The target is a glutathione S-transferase domain protein.

Target sequence: MNTIVHITTRTDWQAAQRAGEYQHPSLTTDGYIHCSLPTEGQLLMVANAYFAGQPDLVLLVMDRQRLTAPVQDEEFENSGLFFPHVYGSINAAAVLQVLDFLPQADGSFTLPTALSGTHNTAEQEKHPLPRTLVP

Starting minibinder: MSKKKKNFESKEDNELFKELIELIEDAREKVAKHPSISLKSDYGVVDLPKEQALEFLDYLIARAESIENPELFRIFAALVTSFFKKYLIPLLQ

The two are predicted to dock like this:
Amino acid sequence: MNTIVHITTRTDWQAAQRAGEYQHPSLTTDGYIHCSLPTEGQLLMVANAYFAGQPDLVLLVMDRQRLTAPVQDEEFENSGLFFPHVYGSINAAAVLQVLDFLPQADGSFTLPTALSGTHNTAEQEKHPLPRTLVP
Amino acid sequence: MSKKKKNFESKEDNELFKELIELIEDAREKVAKHPSISLKSDYGVVDLPKEQALEFLDYLIARAESIENPELFRIFAALVTSFFKKYLIPLLQ
């Protein structure tokens, strides 16, 4: 449960490595960087809906406890599904590994093998306002 | 337009599928009238010439048809609908 992921391009990650931190335009437009749990319901649904067929993507696999920016789990519209949002730049120390994230021939994505081995549903730290109304 | 039938146990989920397909098909008709679509999204920048936008819409139909788990389907449908309302439909107007 401490593991969260962010989809980005290899080029943007390489620039972030040179800069010492990762920034995304969503920090300006939304105030946070959009992340997902490494699950079929979050990572894969986002990838398959928004990133179909895009080459040269990577996953930033992060430990949320190492992020220096605040992380909040926020509901996506009225879906009952809470996505992690990072309210600031991603510091390099939080990135545990970077995985190639390539689409299949039909343009869809599958969960990388490295993430399948992390099936532990670690309990999230308690939030003052739990927002888990999931159908 | 040809519509795929979905066979979820819930009537509401089957209706959601029908509504999603109709939304995508309506977007396809409108995209055909534009030489290109250039979008920003919450998860990146998408520059879509007309042909690539049509391929993307056809891909979304195929993904919606392939998802058997109704909970995953609802998540997928919500994500696609949000993207269309926020970024795609206003540009196609």

Every structure and binding outcome here comes from prediction, not measurement.

Candidate 1 makes L60Y and L79V in the starting binder, the initial reference. L60 touches target A49, while L79 lies against target M45, V46, A49, Y50 and F76. If both mutations are made, the binder is predicted to bind far worse. No reliable binding mode emerges. Valine may underfill the hydrophobic patch, or tyrosine may crowd it.

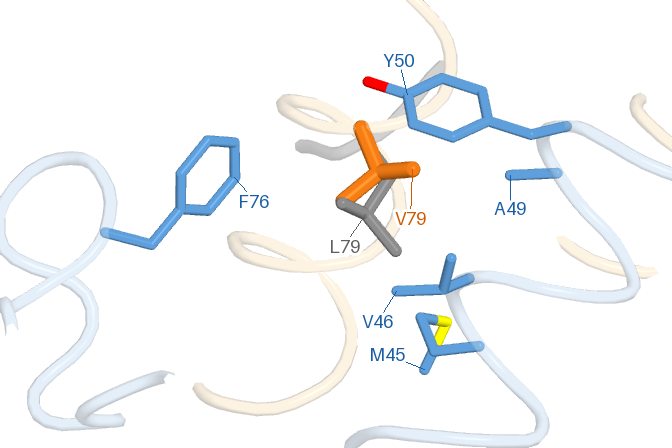
L79V, with the old side chain gray, the new one orange, and target M45, V46, A49, Y50 and F76 blue. Only one of the repeated predictions is pictured each time, with dashes for its possible hydrogen bonds; the text goes by what most predictions agree on, which may be fewer bonds.

Candidate 2 carries I75H and V80S in helix 3. I75 meets target G41, M45 and L81, and V80 meets target A49. The pair appears to impair predicted binding severely. The binder's placement becomes uncertain, plausibly because polar side chains suit this largely nonpolar surface poorly.

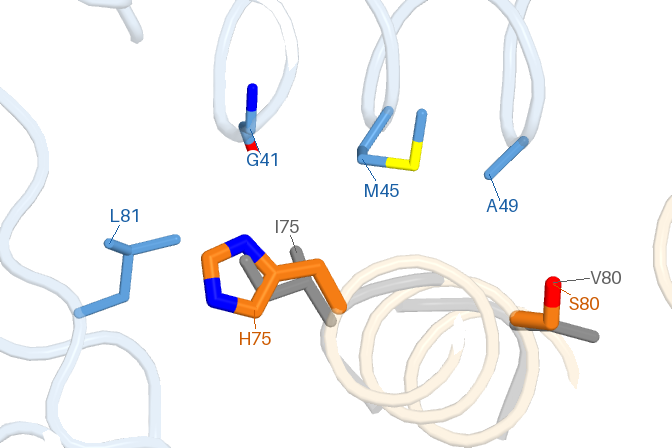
I75H and V80S, overlaid on the reference pose, with target G41, M45, A49 and L81.

Candidate 3 carries Y59M and F83Y. Y59, in helix 2, hydrogen-bonds to the target's N48 backbone and touches its A52, G107 and S108; binder F83 rests on target Y50. With these mutations, modelled binding comes out stronger, and this becomes the reference. M59 gives up the hydrogen bond and lies over target A52, G53 and G107, while Y83 stays on target Y50. Flexible methionine may fit these small loop residues better, though either mutation could be responsible.

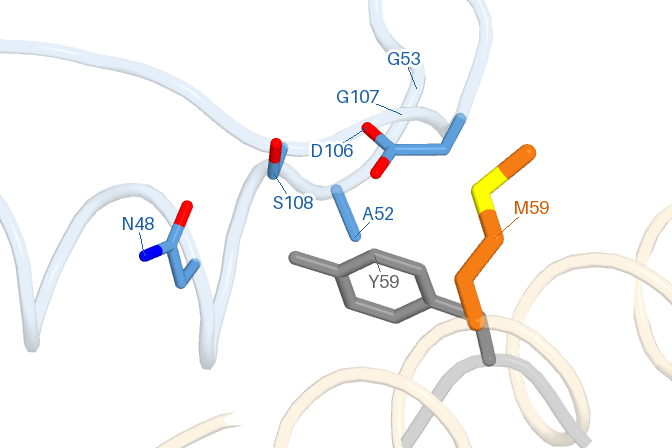
Y59M beside target N48, A52, G53 and G107.

Candidate 4 carries D42M and A78V. Loop residue D42 touches target H34 near the like-charged target D30, and A78 only grazes target F76. Predicted affinity shows no real departure from the reference, which stays. M42 reaches target Y50 and V78 meets target F76, but neither these contacts nor the lost charge brings an evident net benefit.

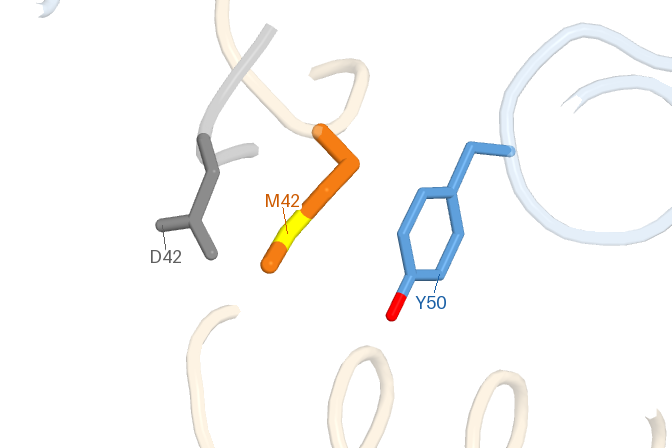
D42M near target Y50, with the old binder overlaid on the new pose.

Candidate 5 carries F56Y and L79M. F56 touches target A52, and L79 occupies the patch around target V46 and A49. If these changes are made, the binder is expected to bind far worse. Y56 gains a hydrogen bond to the target's A49 backbone, but binder positions 79 and 80 both lose A49, and the backbone hydrogen bond to target Y50 goes. Disturbed packing may outweigh the new bond.

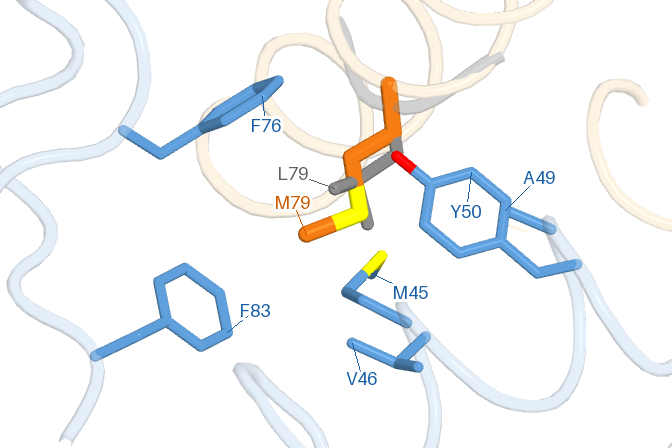
L79M among target M45, V46, A49, Y50, F76 and F83.

Candidate 6 carries D42A and S82N. D42 sits by target H34 and D30; S82 touches target F76 and hydrogen-bonds to target E77. The pair appears to have essentially no effect on computed binding and is not kept. A42 contacts target Y50, and binder Y43 gains a backbone hydrogen bond to target H24, while N82 loses the bond to E77. Gain and loss may cancel.

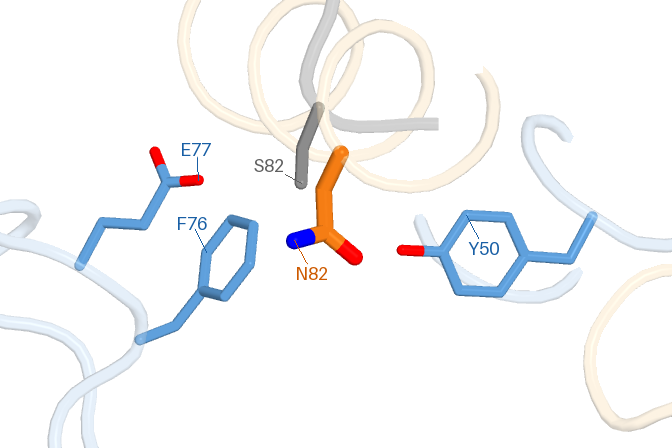
S82N with target Y50, F76 and E77.

Candidate 7 carries D42P and Y83L. D42 still neighbours target H34 and D30, and Y83 leans on target Y50. With this pair, predicted binding comes out stronger, and both mutations join M59 in the new reference. P42 touches target H34 and Y50, and binder S41 and L83 also meet Y50. Binder Y43 gains target I7 and a backbone hydrogen bond to target H24, although L72 leaves target M45 and L79 loses its backbone bond to Y50. Earlier candidates removed the same charge without gain, so proline's stiffening of the loop or leucine's fit may be what counts.

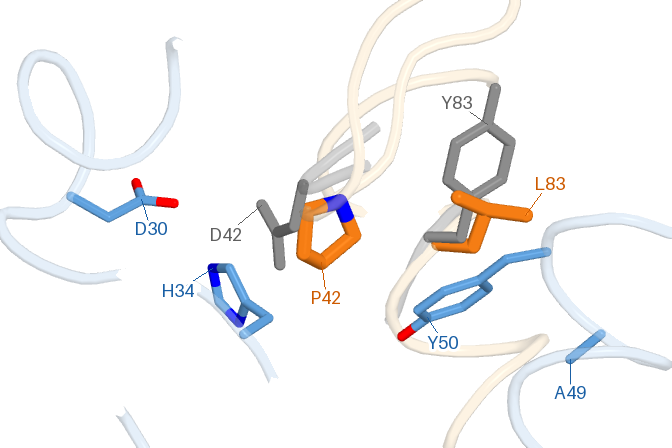
D42P and Y83L with target D30, H34, A49 and Y50.

Candidate 8 carries M59D and R63F in helix 2. M59 covers target A52, G53 and G107; R63 touches target N48 and S108 and forms a salt bridge with target D106. Modelled affinity stays about level with the reference, which is retained. D59 makes only glancing contact, while F63 lies against target M45, N48 and S108. The ring's packing may offset the lost interactions.

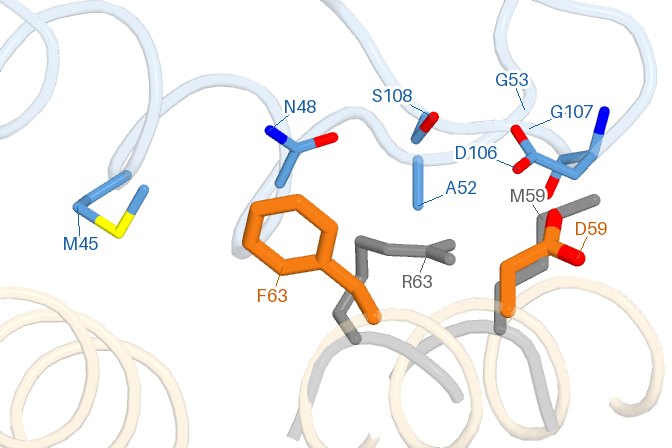
R63F and M59D with target M45, N48, A52, D106 and S108.

Candidate 9 carries R63E and L79K. R63 pairs with target D106, and L79 sits among target M45, V46 and Y50. If both are made, the binder is predicted to bind far worse. It finds no dependable pose. Burying lysine in a hydrophobic patch is probably costly, and glutamate may also repel target D106.

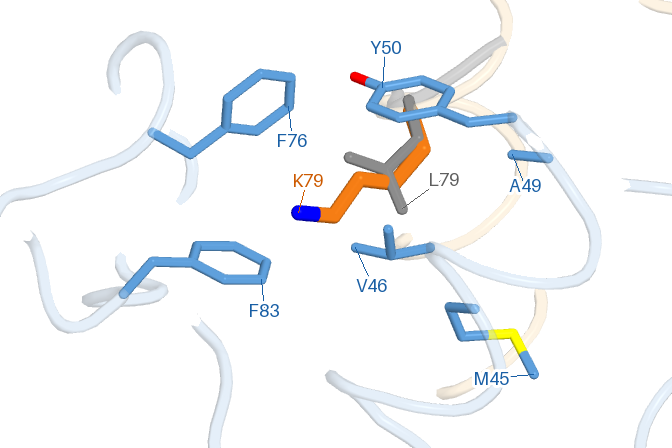
L79K, overlaid on the reference pose, with target M45, V46, A49, Y50 and F76.

Candidate 10 carries Y43L and S82Y. Y43 contacts target H6, I7, H34, V46, Y50 and F51 and hydrogen-bonds to the H34 backbone; S82 bonds to target E77. The mutations appear to impair modelled binding. L43 loses target H6, I7, V46 and the H34 bond. Y82 touches target F76 and E77 without a hydrogen bond, and binder K86 loses its salt bridge to E77. Both sites plausibly contribute.

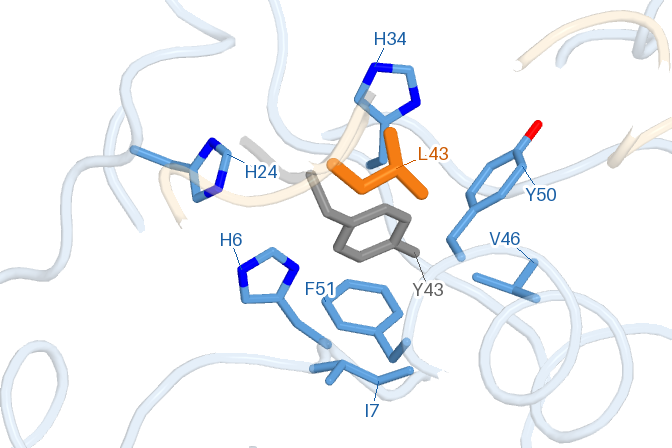
Y43L among target H6, I7, H24, H34, V46, Y50 and F51.

Candidate 11 carries L60M and L72W. L60 rests on target A49 and L72 on target E40. With these mutations, computed binding comes out weaker than for the reference. W72 spreads across target E40, G41 and M45, while M60 scarcely reaches A49. Looser packing there, or tryptophan's bulk, may cost more than the added contacts return.

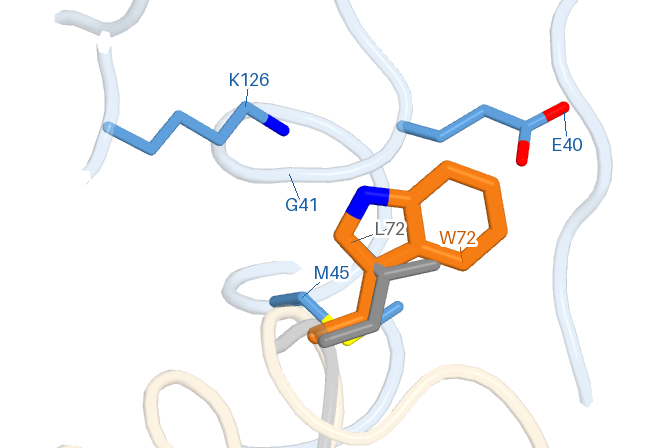
L72W with target E40, G41, M45 and K126.

Candidate 12 carries F76W and L83V. Binder F76 lies on target M45, N48 and A49, and L83 on target Y50. Predicted affinity shows a steep decline from the reference. Both new residues keep those partners, and W76 adds a hydrogen bond to the target's N48 backbone, while binder I75 loses target G41. The larger ring may shift helix 3, but the contacts do not explain so large a drop.

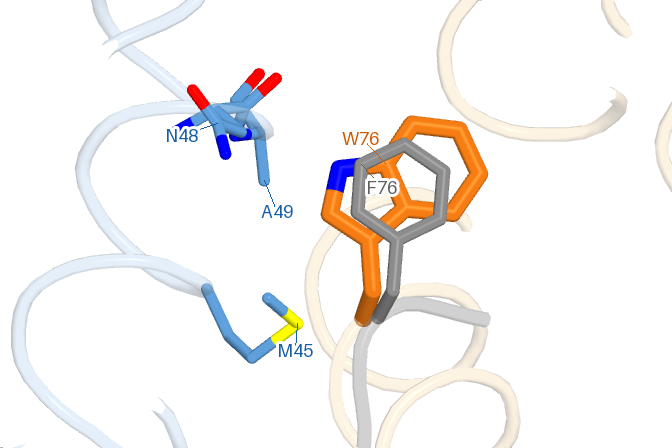
Binder F76W against target M45, N48 and A49.

Candidate 13 carries R63G and A78L. R63 engages target N48, D106 and S108, and A78 brushes target F76. If both are made, the binder is expected to bind about equally well, so the reference stands. G63 has no lasting contact, but L78 meets target F76, M59 reaches target D106 and I67 reaches target M45. The salt bridge seems replaceable when other packing is added.

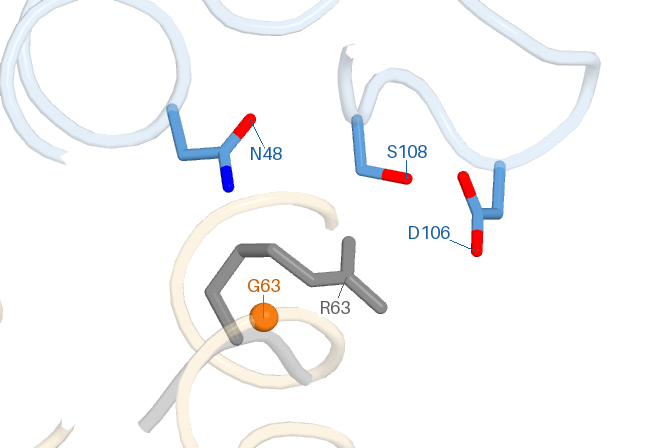
R63G with target N48, D106 and S108.

Candidate 14 carries M59T and S82T. M59 spans target A52, G53 and G107, and S82 hydrogen-bonds to target E77. The pair appears to weaken predicted binding. T59 loses target G53, and T82 loses the hydrogen bond. Similar losses are tolerated in candidates 6 and 8, so threonine's branched shape, which helices disfavor, may also matter.

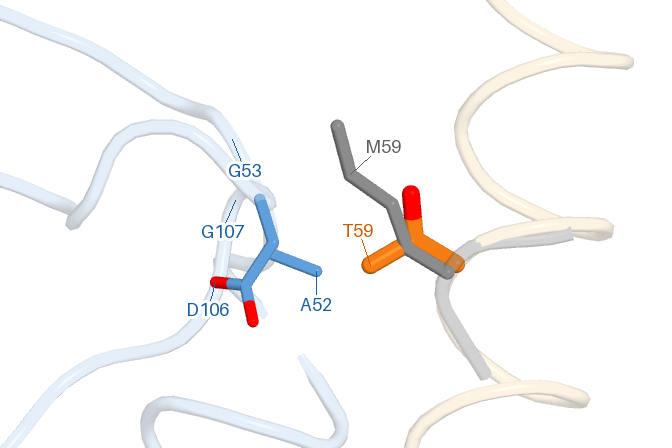
M59T with target A52, G53, D106 and G107.

Candidate 15 carries L72R and A78L. L72 touches target E40, and A78 is just within reach of target F76. With these mutations, modelled binding comes out far weaker than for the reference. R72 forms a salt bridge with target E40, and L78 meets target F76, E77 and S79. However, binder Y43 loses its bond to target H34, and R63 slips off target N48 and S108. Since A78L is tolerated in candidate 13, arginine is the likelier cause, perhaps by displacing the binder.

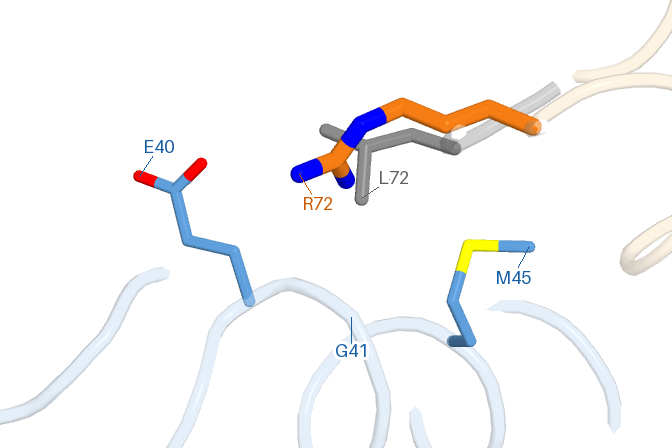
L72R with target E40, G41 and M45.

Candidate 16 carries I21L and L72E. I21, in helix 1, has no persistent target contact, and L72 lies against target E40. Computed affinity declines from the reference. L21 stays off the interface, and E72 contacts target M45 instead. Binder Y43 loses its bond to target H34, I75 loses target G41, and R63 loses target S108. Repulsion from target E40 may contribute, though an effect of I21L on the fold cannot be excluded.

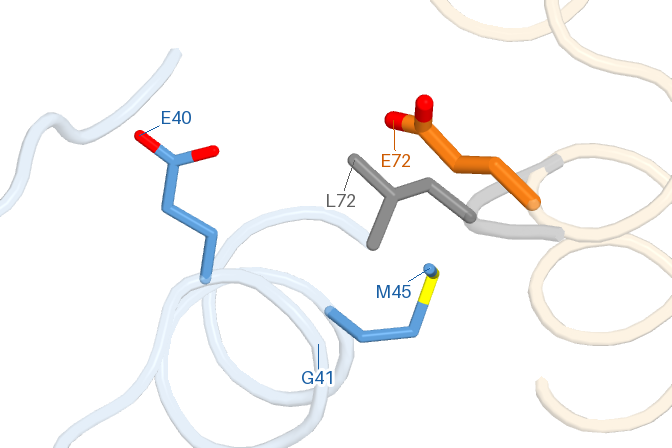
L72E with target E40, G41 and M45.

The best design overall is candidate 7. It differs from the start by D42P, Y59M and F83L and is predicted to bind far better, with a confidently modelled interface.

Final sequence: MSKKKKNFESKEDNELFKELIELIEDAREKVAKHPSISLKSPYGVVDLPKEQALEFLDMLIARAESIENPELFRIFAALVTSLFKKYLIPLLQ

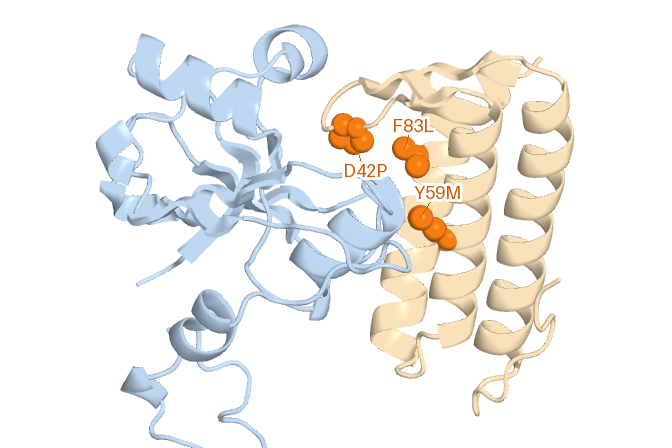
The final complex, with the target pale blue, the binder pale orange, and D42P, Y59M and F83L as orange spheres.

The predictions favor a closely fitted hydrophobic face over target M45, V46, A49 and Y50, supplied by binder L60, I75, F76, L79, V80 and L83. In the binder's loop, they favor proline at 42 beside a tyrosine at 43 that both packs widely and bonds to the target's H34 backbone. Methionine at 59 suits the small loop residues around target G53, while binder S82 and K86 provide polar partners for target E77. Binder positions 63 and 78 look more permissive.

Because the mutations come in pairs, individual preferences remain inferences. The predictions argue against polar or charged residues at binder 75, 79 and 80, reshaping L79, enlarging binder F76, shortening Y43, and replacing L72 with bulk or either charge. A new hydrogen bond or salt bridge does not appear to compensate for disturbing the existing fit.